# Redesigning a minibinder for a DeoR/GlpR family transcription regulator

The binder covers an exposed strand edge on its target, a neighboring patch of hydrophobic side chains and part of a helix. The target is a DeoR/GlpR family DNA-binding transcription regulator from Bacillaceae, possibly a single domain of it. Every structure and outcome here is a computational estimate, not a measurement.

Target sequence: MWVDILFTSAYAFNLKDGLTDFSYYEVELKRKMVSVSNKIIALLDHSKMDKSSIATFAKTEEIDLLITDKEPTTEIIQYFHDEGKNLEIAK

Starting binder, 90 residues: MRRLRAAFVLSGGVSPIKPRDLLPALPIRKLYFEVDEDEDLESLIRILEVAALRFVREAFGPEVEVRVVRSRPRRDERGRRVVEILLEVR

Predicted starting complex, target first:
Amino acid sequence: MWVDILFTSAYAFNLKDGLTDFSYYEVELKRKMVSVSNKIIALLDHSKMDKSSIATFAKTEEIDLLITDKEPTTEIIQYFHDEGKNLEIAK
Amino acid sequence: MRRLRAAFVLSGGVSPIKPRDLLPALPIRKLYFEVDEDEDLESLIRILEVAALRFVREAFGPEVEVRVVRSRPRRDERGRRVVEILLEVR
């Protein structure tokens, strides 16, 4: 199976640890989906930012687009800008 | 070879989007997203609207005109909490 675009949520995100989740079952499922996907779009509201959970299923550099509801920290904005990756604030 | 244009993995599930729903000739009018009971619906709905618009444009090309008509939380026939997003596609 191969996926062009994967839209994924996460329990928590920060620049160091990437997309993390609480359940090892969720992590294994999401790792598999990420591994077969060309483009990763993270769907994260502000409550998930600058946090970490039990295990990473996608590294920060694997995220191609982040869609969130509020402007994140300057460090996150700078990362996506510097890497030429998109950050979108849903209004 | 089996190929999906897009998939959603929200709160422990693979997206309801099926492989044949990704065919360019089939306009999408309504999307359902299963959401966990503890999610902040106000924030999630706004994010899902943006994601739905991007999904349609990625699946059918940049020339497609799509907009969100409405979004609302509801329960499906199994009692699961879902966000229903109604789209106008031209």
């Amino acid at each position: 199976m191969w996926v062009d675009i994967l839209f994924t949520s996460a329990y928590a995100f920060n620049l160091k640890d990437g997309l993390t989740d609480f359940s090892y079952y969720e992590v294994e499922l999401k790792r598999k989906m990420v591994s077969v996907s060309n483009k990763i779009i993270a769907l994260l509201d502000h409550s998930k930012m600058d946090k970490s959970s039990i295990a990473t299923f996608a590294k920060t550099e694997e995220i191609d687009l982040l869609i969130t509801d509020k402007e994140p920290t300057t460090e996150i904005i700078q990362y996506f800008h510097d890497e030429g990756k998109n950050l979108e604030i849903a209004k | 070879m089996r190929r999906l244009r897009a998939a959603f993995v929200l709160s422990g599930g693979v997206s309801p989007i099926k492989p044949r729903d990704l065919l360019p000739a089939l306009p999408i009018r309504k999307l359902y997203f299963e959401v966990d009971e503890d999610e902040d619906l106000e924030s999630l709905i706004r994010i899902l609207e943006v994601a739905a618009l991007r999904f349609v444009r990625e699946a059918f090309g940049p020339e497609v005109e799509v907009r969100v008509v409405r979004s609302r939380p509801r329960r499906d026939e199994r009692g699961r909490r879902v966000v229903e997003i109604l789209l106008e596609v031209r």

The binder's first strand pairs with the target's strand around Ile5 and Phe7, while its first helix lies across target Phe7, Leu43 and Ile67. Each design modifies the running best, initially the starting binder, and is compared with it.

## S11I and A51S

Binder Ser11, in a loop, grazes target Ser9 and Glu26, and Ala51, in the helix, rests against target Phe7 and Leu43. Replacing both brings a large predicted loss. No reliable bound arrangement emerges, so contacts cannot show whether extra bulk in the loop or a hydroxyl on the hydrophobic patch is responsible.

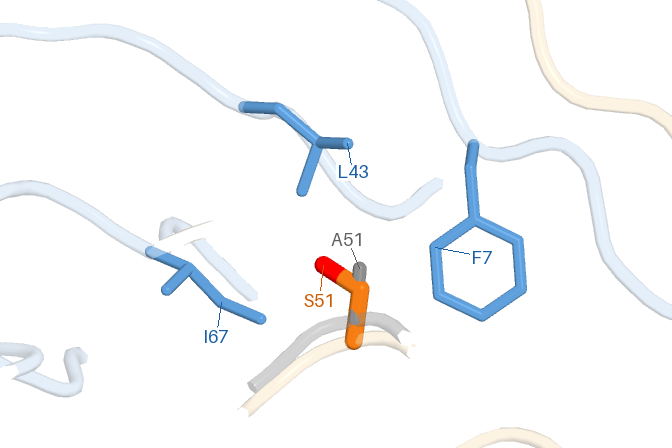
A51S beside target Phe7, Leu43 and Ile67, with the old side chain gray, the new one orange and target residues blue. The close-ups each come from a single predicted structure, whose polar contacts are dashed; some don't hold up in repeat predictions, and the text doesn't count them.

## S11G

Binder Ser11, with its light touch on target Ser9 and Glu26, now changes alone. The result is a predicted gain, and this design becomes the running best. The Gly11 backbone hydrogen-bonds to target Ser9, probably because glycine lets the loop turn or approach more freely.

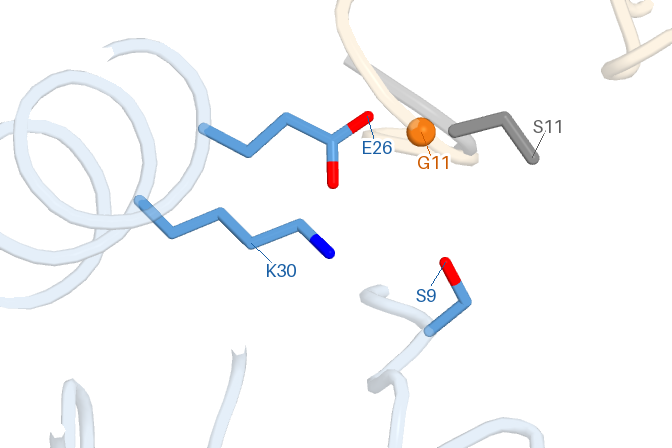
S11G with target Ser9, Glu26 and Lys30.

## I47Y

Ile47, in the binder's helix, nestles among target Leu43, Asp45, Ile67 and Thr68. Tyrosine produces a large predicted loss. The binder can no longer be placed with confidence, suggesting that this hollow cannot hold a long aromatic side chain.

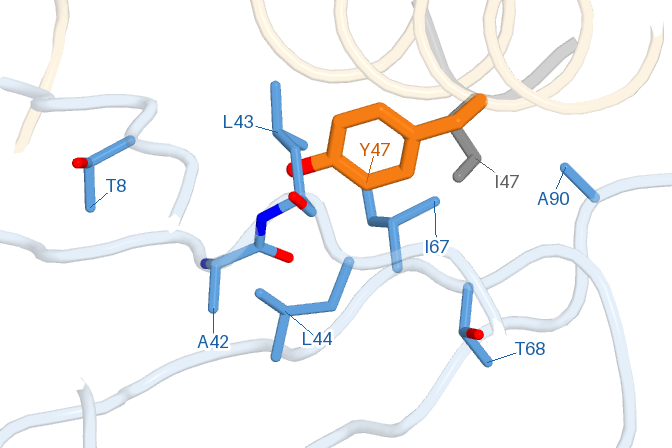
I47Y laid onto the earlier design's pose, with target Thr8, Ala42, Leu43, Leu44, Ile67, Thr68 and Ala90.

## L10K, S43R and A51S

Binder Leu10, in the first strand, brushes target Ser9 and Leu43. In the helix, Ser43 hydrogen-bonds to target Asp69 and Ala51 meets target Phe7. Together the substitutions give a large predicted loss.

Arg43 trades Asp69 for target Asp45, His46 and Ser47, forming a salt bridge with Asp45. Ser51 still packs, and Lys10 only grazes Ser9. Binder Val9 and Gly12 lose backbone hydrogen bonds, which may outweigh the new salt bridge.

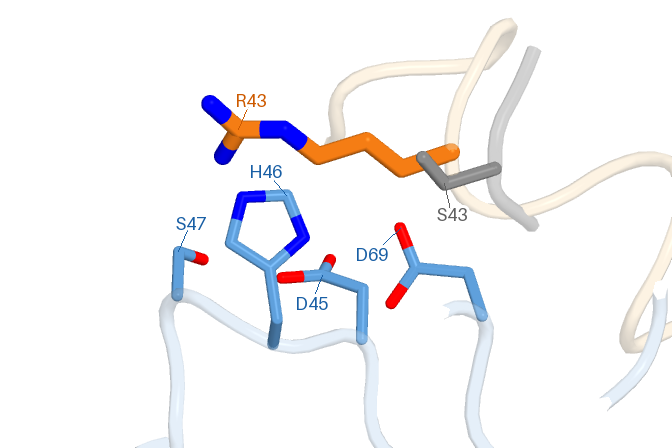
S43R with target Asp45, His46, Ser47 and Asp69.

## V50K

Val50, on the binder's helix, contacts target Ile67, Glu88 and Ala90. A predicted loss follows its replacement. Lysine keeps the same neighbors but makes no salt bridge with Glu88, so it probably brings an uncompensated charge onto a partly hydrophobic surface.

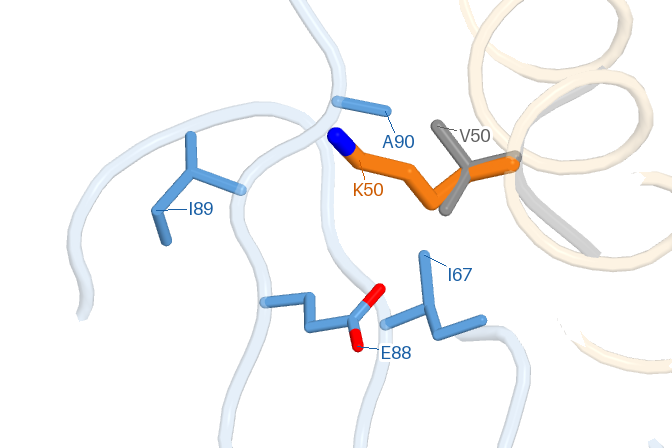
V50K with target Ile67, Glu88, Ile89 and Ala90.

## R46E

The binder's helical Arg46 forms a salt bridge with target Asp69 and hydrogen-bonds to the backbone of target Lys91. Reversing its charge causes a large predicted loss. Glu46 pairs with Lys91 but gives up both earlier bonds, and an acid is likely unwelcome near Asp69.

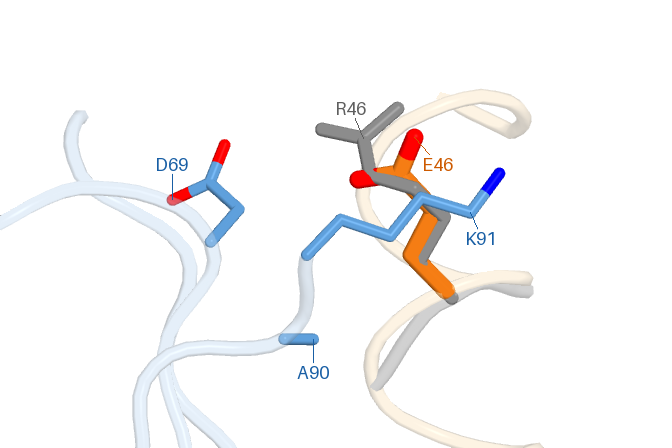
R46E with target Asp69, Ala90 and Lys91.

## G13Y, P16E and A25P

Binder Gly13 and Pro16 lie in the second strand and Ala25 in a loop, none in steady contact with the target. The design shows a large predicted gain and becomes the running best.

The new residues make no lasting contact either, so the interface does not explain the result. Glycine and proline generally suit strands poorly, while proline can stiffen a loop. The group may therefore stabilize the binder's fold.

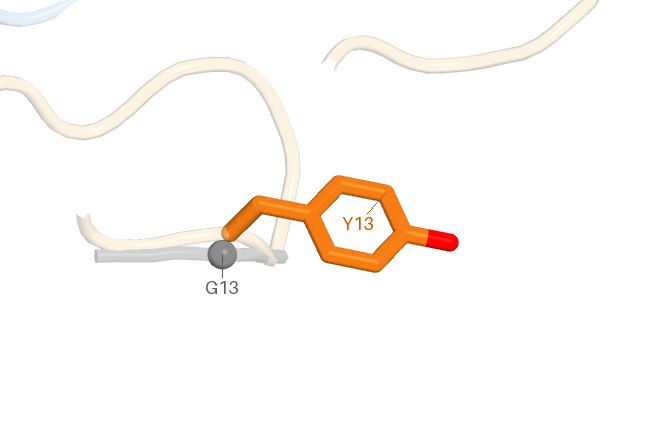
G13Y, with no target residue close enough to draw.

## L4Y and L48R

Leu4, in the binder's N-terminal loop, lies against target Met1 and Val3 and makes backbone hydrogen bonds with target Trp2 and Asp4. Helical Leu48 skims target Leu43. The predicted loss is large.

Tyr4 sits against target Asp4 and Ile5 instead, and backbone pairing with Trp2 disappears, while Arg48 remains peripheral. A displaced N-terminal segment is a plausible cause, although neither substitution is tested alone.

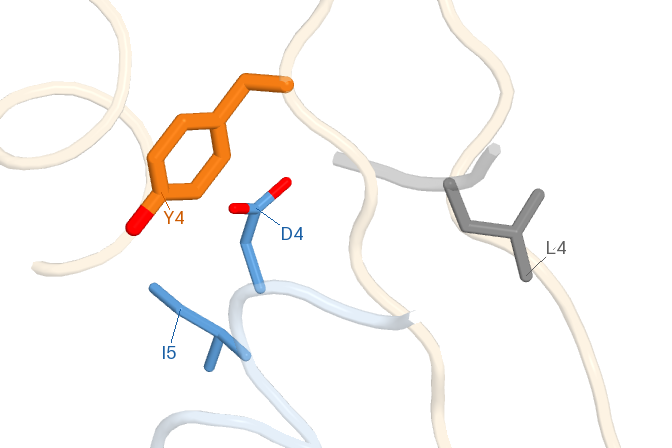
L4Y with target Asp4 and Ile5, the old binder laid onto the new pose.

## R2V, G11R and S43K

The backbones of binder Arg2 and Gly11 hydrogen-bond to target Trp2 and Ser9, respectively, and Ser43 bonds to target Asp69. This combination yields a predicted loss. Val2 and Arg11 have no steady partners, Lys43 moves to target Asp45 and His46, and other N-terminal contacts loosen. Any of these changes could contribute.

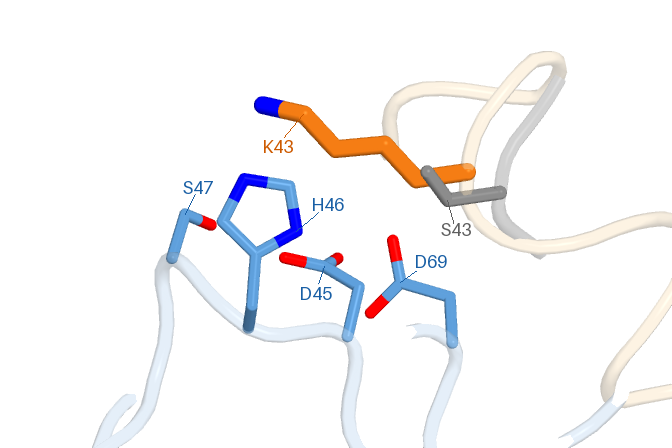
S43K with target Asp45, His46, Ser47 and Asp69.

## L31F and R54I

Binder Leu31, in the third strand, has no stable target contact. Helical Arg54 touches target Leu65 and forms a salt bridge with target Glu88, but lies near the like charge of target Lys39. A predicted gain makes this design the running best.

Ile54 packs against target Leu65 and Ile67, and Phe31 stays off the interface. Hydrophobic packing and relief of repulsion may more than repay the lost salt bridge, though Phe31 could also help within the fold.

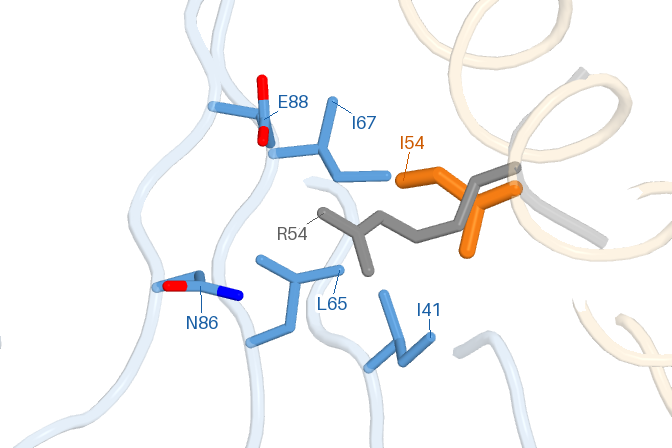
R54I with target Ile41, Leu65, Ile67, Asn86 and Glu88.

## R57K and E88R

Neither binder Arg57, in the helix, nor binder Glu88, in the fifth strand, consistently engages the target. The prediction is essentially unchanged, and the running best stays. The replacements also lack target partners, which probably explains the tolerance.

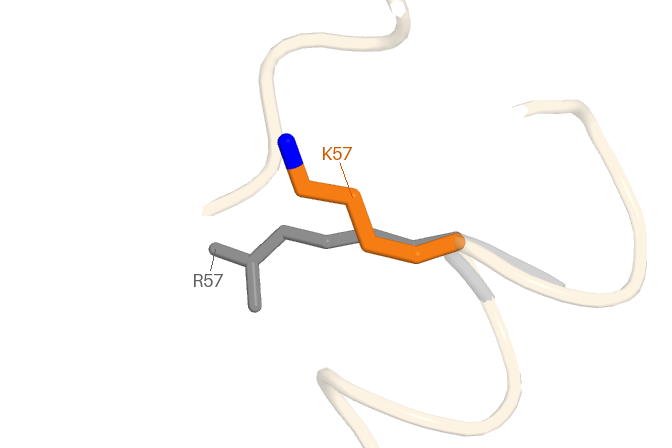
R57K, with no target residue near enough to show.

## R3W and I47L

Binder Arg3, in the N-terminal loop, forms a salt bridge with target Asp4, and Ile47 fills the hollow by target Leu43 and Ile67. The pair of substitutions incurs a large predicted loss.

Trp3 hardly reaches Asp4, and the binder's backbone pairing with target Trp2 is lost. Leu47 keeps its neighbors and adds target Leu44 and Asp69, but more contacts need not mean a better fit. Either substitution may be at fault.

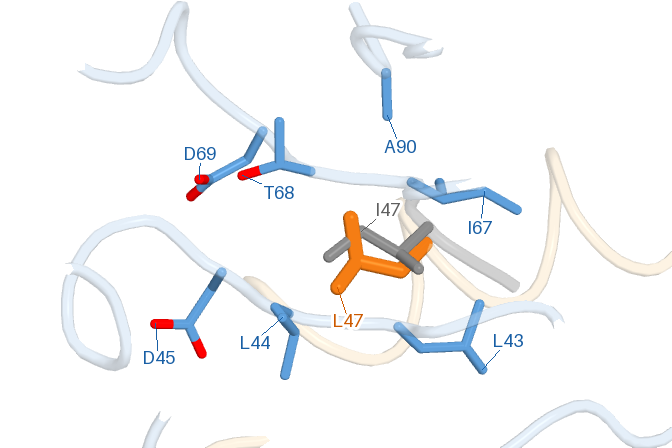
I47L with target Leu43, Leu44, Asp45, Ile67, Thr68, Asp69 and Ala90.

## A7E, G12A and P25A

Ala7, in the binder's first strand, pairs with the backbone of target Ile5 and Phe7. In the loops, Gly12 hydrogen-bonds to target Glu26 and Pro25 has no regular partner. The outcome is a large predicted loss.

The binder shifts, and none of the new residues holds a target contact. Glutamate may disrupt the strand pairing, but the loop substitutions could matter too.

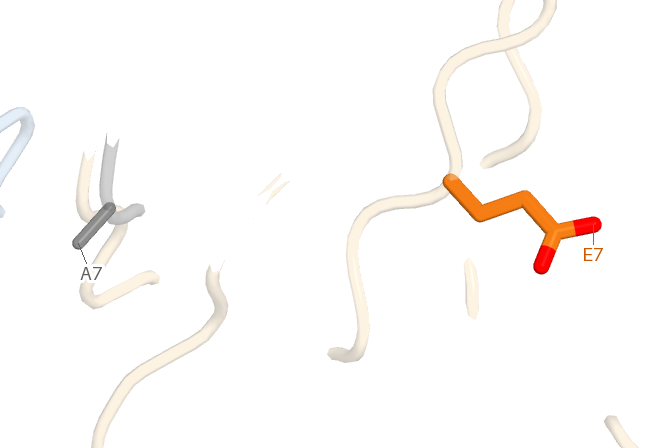
A7E, the old binder laid onto the new pose, with no target residue close enough to draw.

## R5M, L48P and A51G

Arg5, in the binder's first strand, makes a salt bridge with target Asp4 and pairs with the backbone of target Ile5. Binder Leu48 grazes target Leu43, and Ala51 rests on target Phe7. A large predicted loss results, with no dependable bound structure. Proline and glycine both tend to destabilize helices, a likely explanation, and methionine cannot keep the salt bridge.

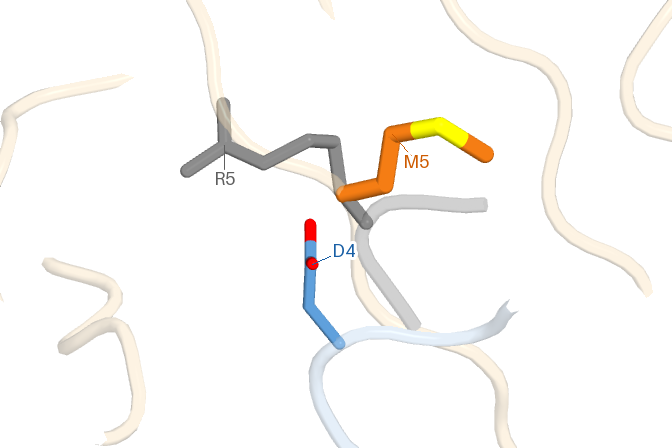
R5M with target Asp4.

## D38S

Binder Asp38 occupies a loop without a steady target partner. Serine leaves the prediction about level and is not carried forward. It makes no persistent contact either, consistent with a position that matters little to the interface.

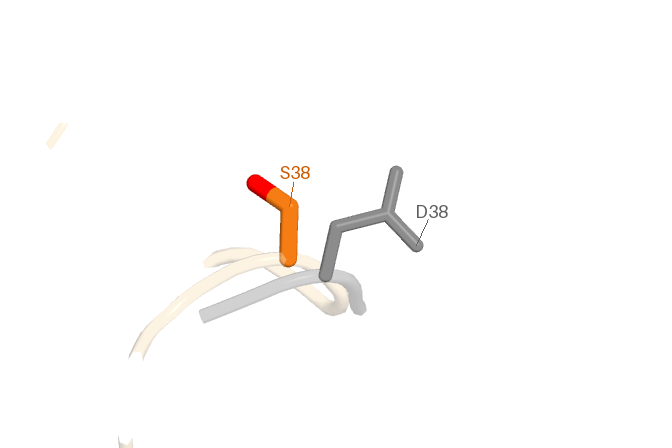
D38S, with no target residue within drawing range.

## D40P

Asp40, in the same binder loop, also lacks a stable contact. There is no appreciable predicted gain or loss, so the running best stands. Pro40 stays off the target, and although binder Glu39 no longer sits near the like charge of target Asp45, that relief appears to count for little.

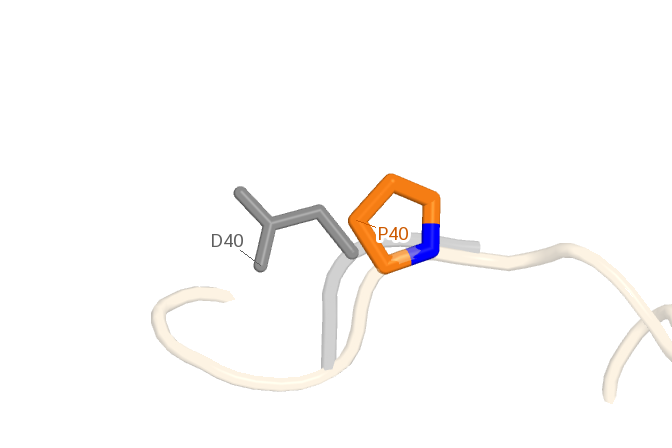
D40P, with no target residue near enough to draw.

## The design with S11G, G13Y, P16E, A25P, L31F and R54I

The overall best carries these six substitutions. It shows a large predicted gain over the start, and its interface is modelled with confidence.

Final binder: MRRLRAAFVLGGYVSEIKPRDLLPPLPIRKFYFEVDEDEDLESLIRILEVAALIFVREAFGPEVEVRVVRSRPRRDERGRRVVEILLEVR

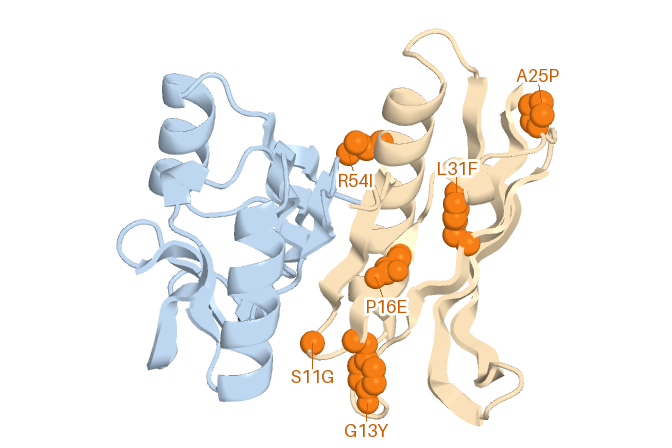
The final complex, with the target pale blue, the binder pale orange and side chains that differ from the start as orange spheres.

The predictions favor a binder whose residues 2 to 9 pair backbone to backbone with the target's edge. Along this segment, Arg3 and Arg5 offer positive charge to target Asp4, while hydrophobic Leu4, Phe8 and Val9 pack alongside. Glycine is favored at position 11, and Gly12 reaches target Glu26 through its backbone.

On the binder's helix, they favor compact hydrophobic residues (Ile47, Val50, Ala51 and probably Ile54) over target Phe7, Leu43, Leu65 and Ile67, with a small polar Ser43 and a positive Arg46 near target Asp69. Away from the interface, Tyr13, Glu16 and Pro25 are favored as a group.

The predictions argue against tyrosine at binder position 47, lysine at 50 and glutamate at 46. Less directly, they disfavor long basic side chains at 43, helix-breaking residues at 48 and 51, and substitutions that disturb the N-terminal backbone pairing.